# Reading a nanobody interface with the phosphocarrier protein HPr

The target is HPr from Clostridia, or possibly one domain of it: MREYLYELNDPMGLHARPASLIFMEARKYCCSIEAHWESDKADCKSLLSLMGLGVTGGSVIRFKFDGEDEDAAITGIRAVLEKI

The starting binder is a nanobody of 125 residues: EVQLVESGGGVVQPGRSLRLSCAASGFTLSDALLHWVRQAPGKGLEWIGNIKSGGSTKYNPSLKSLVTISRDDSTNTLYLQMNSLRAEDTAIYYCASDGYDYSSDSYYDGGEDYWGKGTLVTVSS

Modelled complex:
């Protein structure tokens, strides 16, 4: 299992645009990819789940990667997050 | 089979209120996470909020003062109350589920997202 902490600075939070970027990248991998914020979690392979996490700007999101291709997944997701 | 059917859309004047309904069938709603999402003409999807089986709600911070989500378990119906409507609230409103069941911490039917056909709300004088 791998983890990555990301601070979301978009004042609109994890709205449809950044959520779509994460979603499209996450779907490329076989491993489990989850976004955790406070006591809630979202499946990064579901656009609805990501938006429904309700993250506000300035929040720290914990991404969790668990599976055979987790090293490739964390690399790909980090690259997407740098574009947000 | 999972079905989500929205209703209650139409043309309304600015400043008025409107309540949308979503009839759900094909799964037990008692533990499902249900969402409202909208899409204005030429815009992307905007998540409005969700509600858990116990009635706990979460809202898009930019909309939380304008909307209220509720549910009636006896009729398997989800509601969206919208107040003080503005022209920018013109959109197709969708009821949706990501299949997540909070009581089992698992996804119904393999984790597919389910969407209704939507109901159009037009705010115009």
């Amino acid at each position: 299992m791998r983890e990555y902490l990301y601070e979301l600075n978009d004042p609109m939070g994890l709205h449809a645009r950044p959520a779509s970027l994460i979603f499209m990248e996450a779907r490329k991998y076989c491993c489990s990819i989850e976004a955790h914020w406070e006591s809630d979690k979202a499946d990064c392979k579901s656009l609805l789940s990501l938006m429904g996490l309700g993250v506000t700007g300035g929040s720290v999101i914990r991404f969790k990667f668990d599976g055979e291709d987790e090293d490739a997944a964390i690399t790909g997701i980090r690259a997407v997050l740098e574009k947000i | 089979e999972v079905q989500l059917v929205e209703s209650g859309g139409g043309v309304v004047q600015p400043g008025r209120s409107l309540r949308l309904s979503c009839a759900a069938s094909g799964f037990t709603l008692s533990d499902a996470l249900l969402h409202w999402v909208r899409q204005a003409p030429g815009k992307g999807l905007e998540w409005i909020g969700n509600i858990k089986s116990g009635g706990s709600t979460k809202y898009n911070p930019s909309l939380k003062s304008l909307v209220t989500i509720s549910r009636d378990d006896s009729t398997n119906t989800l509601y969206l109350q919208m107040n003080s409507l503005r022209a920018e609230d013109t959109a197709i409103y969708y009821c949706a589920s990501d299949g997540y069941d909070y009581s089992s911490d698992s996804y119904y039917d393999g984790g597919e997202d389910y969407w209704g056909k939507g109901t159009l709300v037009t705010v115009s004088s």

The site on the target combines a helical patch around Leu48, Ser49 and Met51 with a strand bearing the charged Asp40, Lys41 and Asp43. In the starting design, the binder's His35, Ala96, Asp98, Asp113 and Trp115 surround target Leu48, while its Trp47 covers target Met51, Gly52 and Gly54. Along the strand, binder Lys58 pairs with Asp40, binder Asp105 pairs with Lys41, and binder Tyr107 rests against Asp43.

Residues are numbered sequentially along each chain, without an antibody numbering scheme. All structures here are computed, so every effect on binding is a prediction and none is a measurement. Each variant is built on and compared with the best design so far, called the reference.

## 1. Ser103 and Tyr108

What follows from aspartate in place of Ser103 and proline in place of Tyr108, both in the binder's CDR3 loop?

Result: The variant ranks higher and becomes the reference. Neither position has a steady target contact before or after. Nearby, however, binder Asp105 gains a backbone hydrogen bond to target Lys41, and binder Tyr107 settles against target Ala42 and Ser49. The pair may favor a better-fitting loop shape, though neither substitution can be credited alone.

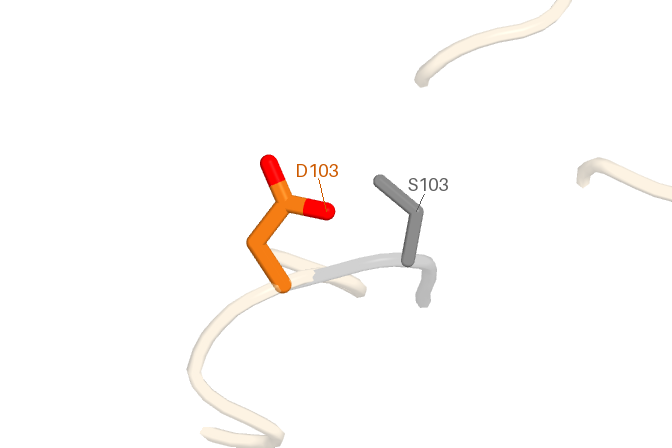
Aspartate (orange) in place of Ser103 (gray), with no target residue near enough to appear in blue. Here and below, any dashes link polar atoms that lie close in one sampled model; the discussion ignores those that don't recur across predictions.

## 2. Lys58 and Tyr107

How does the binder fare with arginine in place of Lys58 in CDR2 and asparagine in place of Tyr107 in CDR3?

Result: Predicted affinity falls. Arginine keeps the lysine's links to target Asp40 and the Leu53 backbone, and adds a salt bridge to Glu38. Asparagine gives up the tyrosine's contacts with target Ala42, Asp43 and Ser49. Binder Tyr100 and Tyr102 pick up contacts, but Asp105 loses its backbone hydrogen bond. The missing ring is a plausible cause, although the substitutions are not separated.

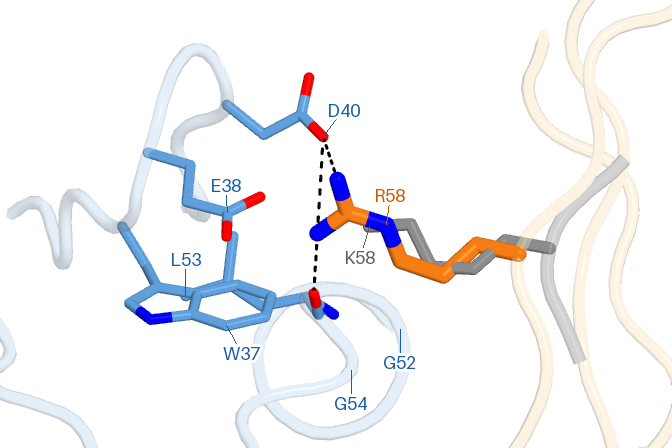
Arginine in place of Lys58, with target residues including Glu38, Asp40 and Leu53.

## 3. Lys52

What does histidine in place of the binder's Lys52, in CDR2, do?

Result: It ranks far lower. In the reference, Lys52 forms a salt bridge with target Asp40, whereas histidine makes no lasting contact, probably because it is shorter and mostly uncharged. Binder Trp47 also leaves target Gly54, and a new hydrogen bond from binder Lys58 to the target's Gly52 backbone does not compensate.

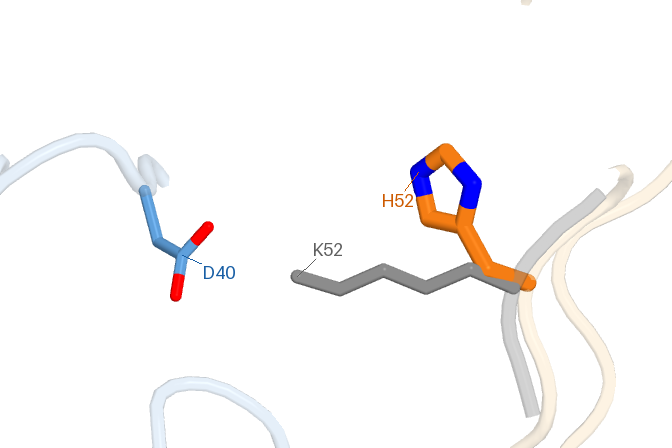
Histidine in place of Lys52, shown with target Asp40.

## 4. Asp98

How does leucine in place of the binder's Asp98, in CDR3, compare with the reference?

Result: The substitution is predicted to be very harmful. Asp98 lies against target Leu48 and Ser49, and with leucine the binder cannot be placed reliably. A hydrophobic neighbor for Leu48 might seem attractive, but its bulk or lack of polarity may disturb the loop.

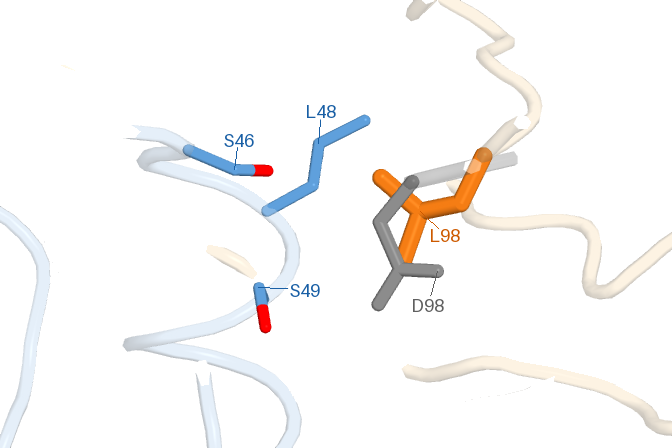
Leucine in place of Asp98, with target Ser46, Leu48 and Ser49.

## 5. Tyr107 and Gly111

What happens when CDR3 carries phenylalanine in place of Tyr107 and isoleucine in place of Gly111?

Result: Predicted affinity falls steeply, and no dependable model of the complex emerges. Phenylalanine keeps the ring but lacks the hydroxyl that can hydrogen-bond to target Ser49. Gly111 only grazes target Asp43, Lys45 and Ser46, where a branched side chain might not fit. Either change could be responsible.

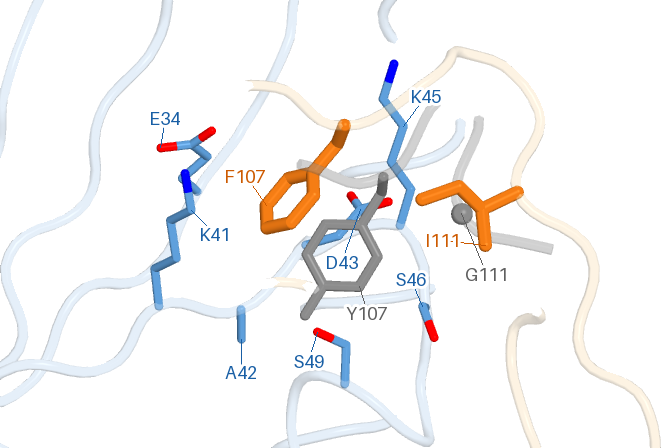
Phenylalanine in place of Tyr107 and isoleucine in place of Gly111, with target residues including Asp43, Lys45, Ser46 and Ser49.

## 6. Ser97 and Asp113

What is the effect of arginine in place of Ser97 and isoleucine in place of Asp113, near opposite ends of CDR3?

Result: This pair ranks far lower, with no convincing bound arrangement. In the reference, Ser97 just brushes target Leu48, while Asp113 lies against it and hydrogen-bonds to its backbone and to target Ser46. An isoleucine side chain cannot form such bonds, and arginine may crowd the space around Leu48.

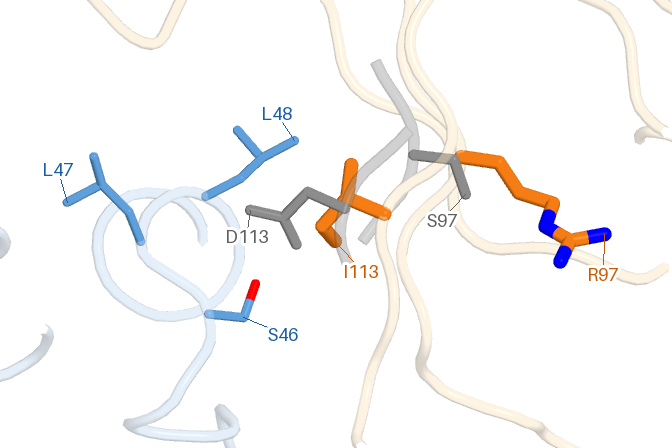
Isoleucine in place of Asp113 and arginine in place of Ser97, with target Ser46, Leu47 and Leu48.

## 7. Asp113

What about glycine in place of the binder's Asp113, with nothing else altered?

Result: Predicted affinity falls sharply, and the binder's position becomes uncertain. Glycine adds no bulk, so crowding is an unlikely explanation. The aspartate itself seems to matter, presumably because its carboxylate accepts hydrogen bonds from target Ser46 and the Leu48 backbone at the start of the helix.

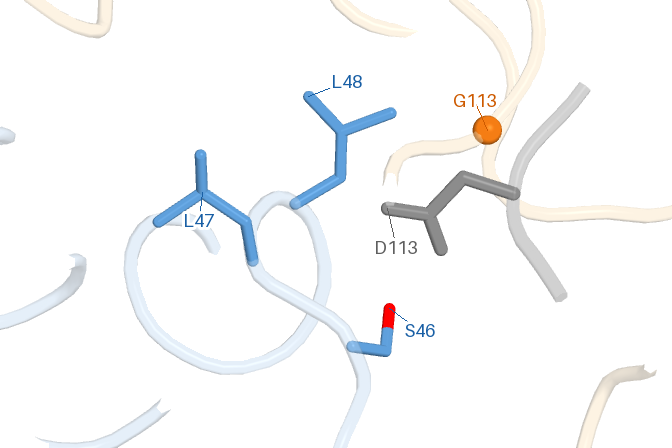
Glycine in place of Asp113, with target Ser46, Leu47 and Leu48.

## 8. Lys58

How does the binder respond to glycine in place of its Lys58?

Result: The variant ranks far lower and has no trustworthy placement on the target. Lysine reaches both the carboxylate of target Asp40 and the backbone of Leu53. Removing the side chain forfeits those links and may also loosen CDR2.

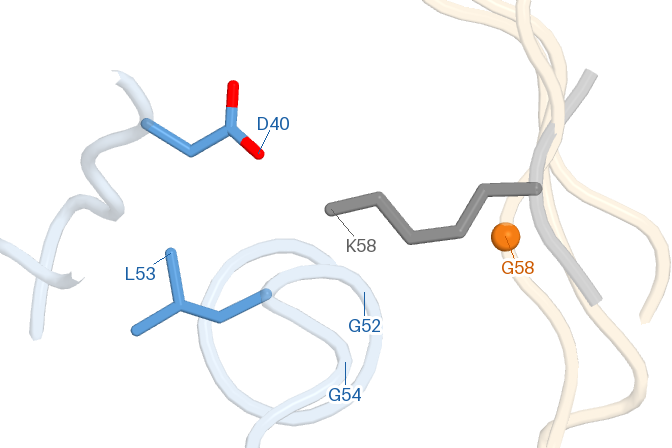
Glycine in place of Lys58, with target Asp40, Gly52, Leu53 and Gly54.

## 9. Asn50 and Tyr107

Where does a variant rank with tyrosine in place of Asn50 in CDR2 and threonine in place of Tyr107 in CDR3?

Result: It ranks lower. Tyr50 presses against target Gly52, which asparagine only skims, but Thr107 holds no steady contact. The salt bridge from binder Lys52 to target Asp40 disappears, as does the packing of binder Trp47 and Asp98 against target Gly54 and Ser49, respectively. This variant alone cannot apportion the loss.

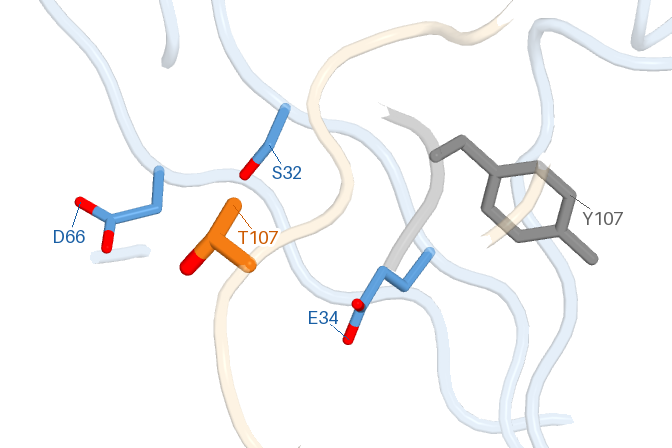
Threonine in place of Tyr107, with the old binder overlaid on the new pose and target Ser32, Glu34 and Asp66 drawn.

## 10. Tyr107

What does threonine in place of the binder's Tyr107 do by itself?

Result: It is predicted to be harmful. The tyrosine's contacts with target Ala42, Asp43 and Ser49 vanish. Binder Asp105 also loses its salt bridge and backbone hydrogen bond to target Lys41, although binder Tyr102 now touches that lysine. The large ring may both cover the target and steady the neighboring loop.

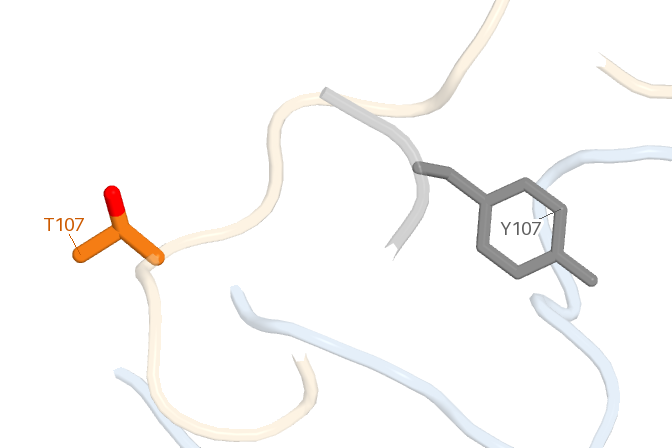
Threonine in place of Tyr107, with the old binder overlaid on the new pose and no target residue within drawing range.

## 11. Leu34

What comes of methionine in place of the binder's Leu34, in CDR1?

Result: Predicted affinity rises, and this variant becomes the reference. Neither side chain steadily touches the target. Elsewhere, binder Tyr107 gains packing against target Lys41, while binder Asp113 loses its hydrogen bond to the target's Leu48 backbone. Flexible methionine may adjust the nanobody's internal packing, but the contacts offer no clear explanation.

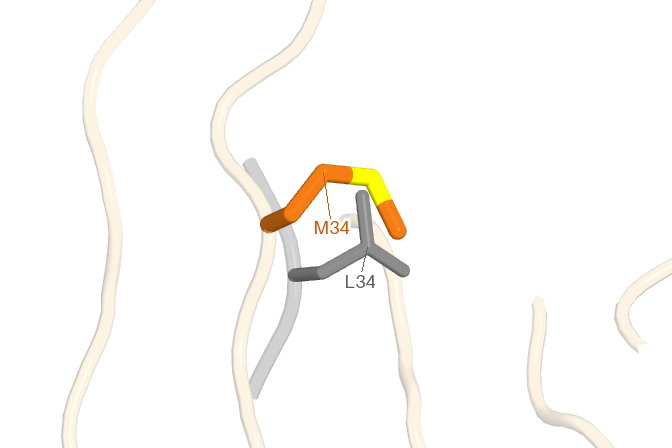
Methionine in place of Leu34, with no target residue close enough to show.

## 12. Tyr107

How does isoleucine in place of the binder's Tyr107 fare?

Result: The variant ranks far lower. Tyrosine now spans target Lys41, Ala42, Asp43 and Ser49, hydrogen-bonding to Ser49 and the Lys41 backbone. Isoleucine retains none of this, and binder Asp105 loses its backbone bond to Lys41. Hydrophobicity alone apparently cannot replace a long, flat side chain with a polar tip.

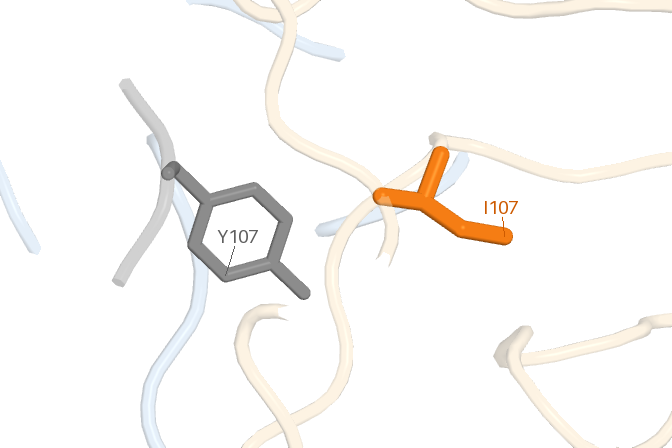
Isoleucine in place of Tyr107, with the old binder overlaid on the new pose and no target residue near enough to draw.

## 13. Asn50 and Asp105

What if the binder has tyrosine in place of Asn50 and glycine in place of Asp105?

Result: Together they are predicted to be very harmful. Gly105 keeps the backbone hydrogen bond to target Lys41 but cannot form the salt bridge, and binder Tyr107 loses its bond to the Lys41 backbone. Tyr50 again meets target Gly52. As in variant 9, binder Trp47 leaves target Gly54 and binder Lys52 leaves target Asp40, hinting that bulk at position 50 displaces its neighbors.

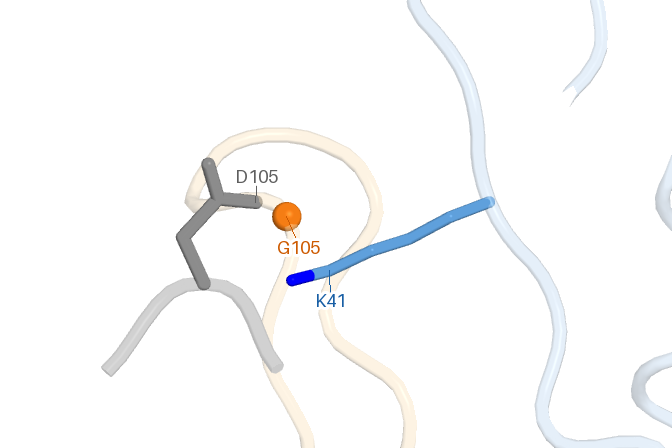
Glycine in place of Asp105 beside target Lys41, with the old binder overlaid on the new pose.

## 14. Leu29

What is the outcome of valine in place of the binder's Leu29, in CDR1?

Result: The substitution is predicted to be helpful and is carried into the reference. Neither residue makes a steady target contact, and no contact changes elsewhere. A smaller hydrophobic side chain may suit the fold of CDR1, but the interface does not explain the gain.

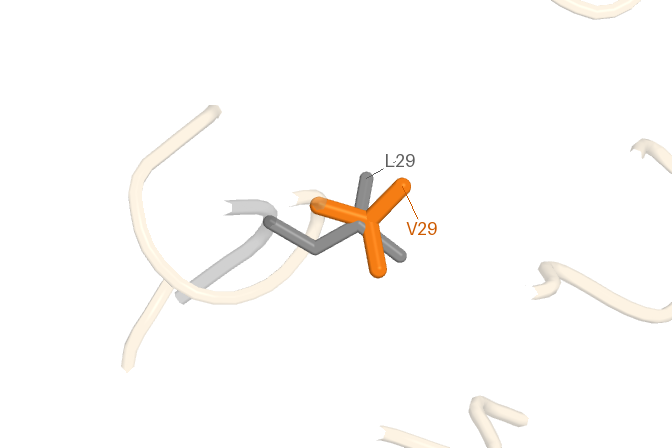
Valine in place of Leu29, with no target residue within drawing range.

## 15. His35 and Lys52

How do serine in place of His35 in CDR1 and glycine in place of Lys52 in CDR2 affect the design?

Result: Predicted affinity falls a long way, leaving no reliable complex to inspect. In the reference, His35 helps enclose target Leu48 and Lys52 pairs with target Asp40. Trimming both probably undermines the helical and strand sides of the interface together, in unknown proportions.

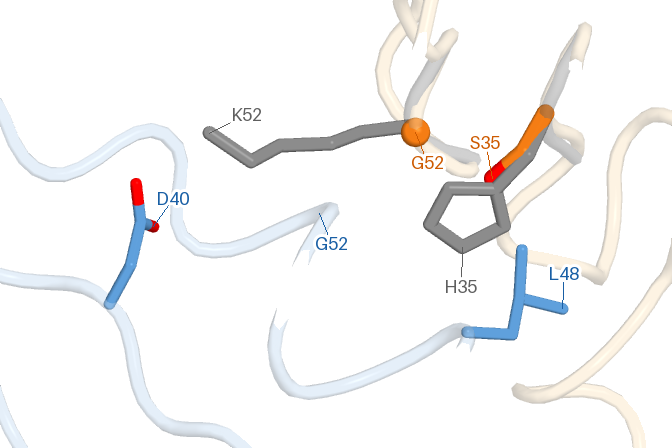
Serine in place of His35 and glycine in place of Lys52, overlaid on the earlier design's pose with target Asp40, Leu48 and Gly52.

## 16. Asp98 and Asp105

What happens with serine in place of Asp98 and glutamate in place of Asp105, both in CDR3?

Result: The variant ranks far lower. Ser98 still touches target Leu48, but Glu105 fails to engage target Lys41 despite keeping the charge. The binder shifts: its Tyr107 trades target Ala42 for Glu34, and its Leu45 and Trp47 lose target Met51 and Gly54, respectively. Side-chain length may matter at 105, although the serine could also contribute.

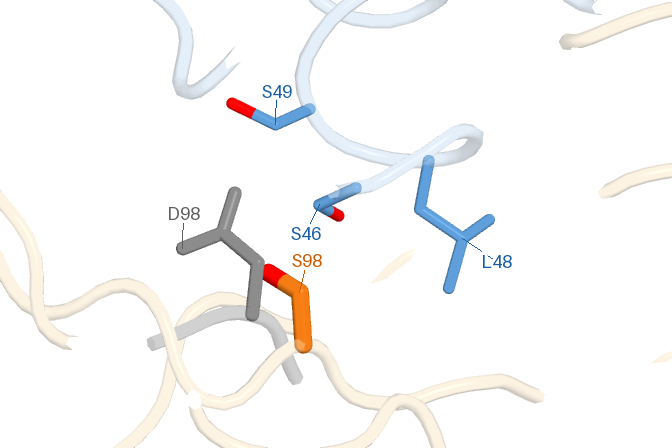
Serine in place of Asp98, with target Ser46, Leu48 and Ser49.

## 17. Lys58

Where does threonine in place of the binder's Lys58 rank?

Result: It ranks far lower, and the modelled binding mode is unresolved. Threonine is polar but short and neutral, so it cannot reproduce the salt bridge to target Asp40 and probably cannot reach the Leu53 backbone. Together with the glycine variant, this suggests a need for length and positive charge.

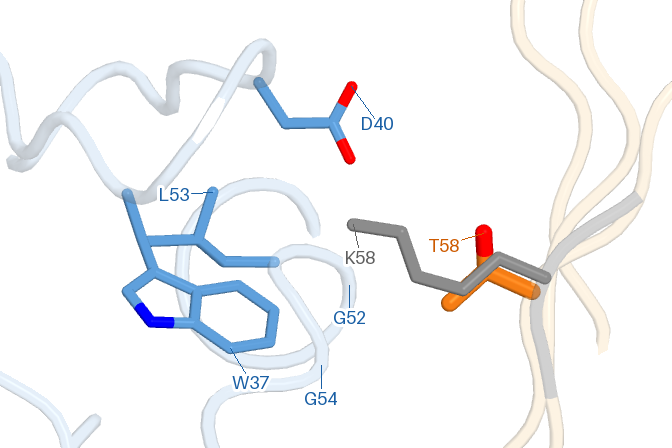
Threonine in place of Lys58, with target residues including Trp37, Asp40 and Leu53.

## 18. Lys52

What does asparagine in place of the binder's Lys52 do?

Result: It is predicted to be very harmful, with no credible placement of the binder. An amide can form hydrogen bonds but offers no charge to pair with target Asp40. As with histidine, loss of the salt bridge is the likely reason.

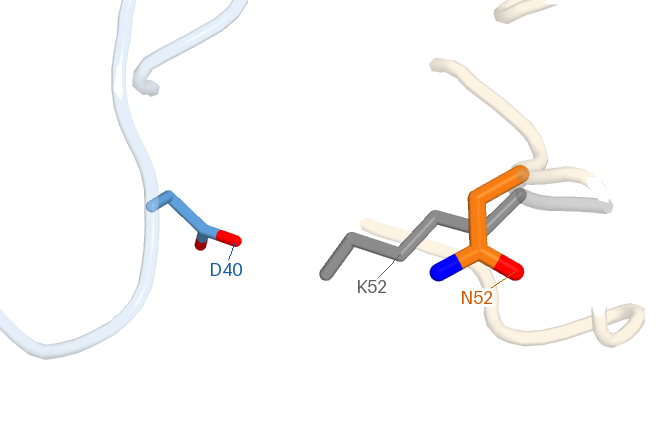
Asparagine in place of Lys52, shown with target Asp40.

## 19. Tyr100

How does phenylalanine in place of the binder's Tyr100, in CDR3, change the prediction?

Result: Predicted affinity falls greatly. Tyrosine leans on target Lys41, whereas phenylalanine makes no steady contact. Binder Asp105 also loses its bonds to Lys41 and binder Tyr107 leaves target Ala42, though binder Asp98 gains contact with target Ser49. Only a hydroxyl is removed, so that group may help organize the loop around Lys41.

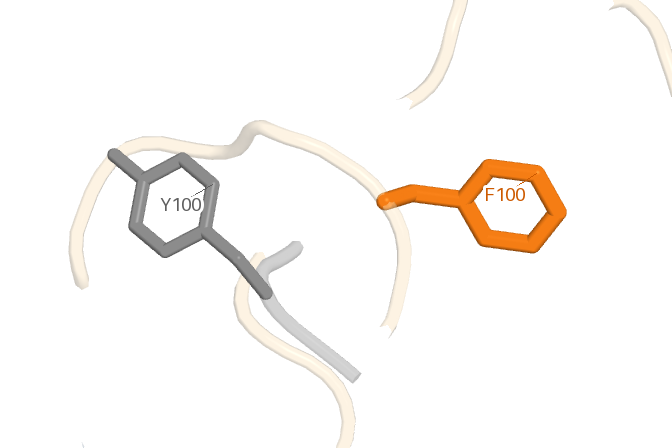
Phenylalanine in place of Tyr100, with the old binder overlaid on the new pose and no target residue close enough to show.

## The best design and what the target favors

Variant 14 is the best overall: EVQLVESGGGVVQPGRSLRLSCAASGFTVSDALMHWVRQAPGKGLEWIGNIKSGGSTKYNPSLKSLVTISRDDSTNTLYLQMNSLRAEDTAIYYCASDGYDYDSDSYPDGGEDYWGKGTLVTVSS

It ranks far higher than the start, and its interface is predicted with confidence. It carries Val29, Met34, Asp103 and Pro108, none of which steadily touches the target, so their predicted benefit is presumably indirect.

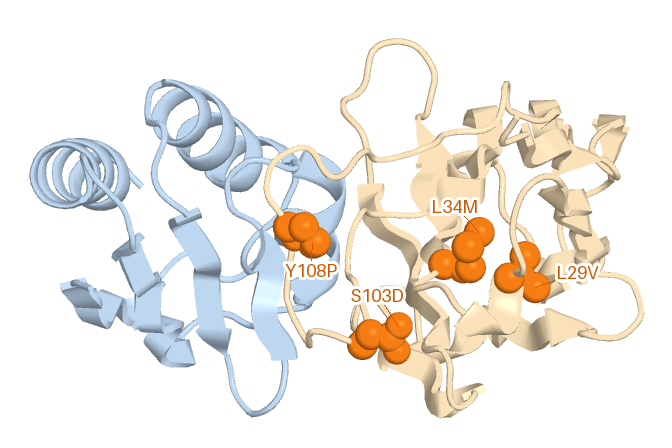
The final complex, with the target in pale blue, the binder in pale orange and side chains that differ from the start as orange spheres.

On the helical side, the predictions favor enclosing target Leu48 with the binder's His35, Ala96, Asp98, Asp113 and Trp115, with the aspartate at 113 also hydrogen-bonding to target Ser46. Hydrophobic framework residues extend this surface: binder Leu45 and Trp47 cover target Met51, and binder Pro61 meets target Thr56, although no variant tests these positions.

Along the strand, they favor complementary charges and tyrosine rings. Target Asp40 is best served by long, positive side chains at binder positions 52 and 58, and target Lys41 by aspartate at 105 and tyrosine at 100. Tyrosine at binder position 107 links the strand to target Ser49.

The predictions argue against short or neutral residues at binder positions 52 and 58, leucine at 98, phenylalanine at 100, nonaromatic residues at 107 and removal of the side chain at 113. Tyrosine at 50 and replacements for Asp105 also look unfavorable, though they appear only in combinations. What the predictions favor is keeping the contacting side chains while adjusting the loop residues that support them.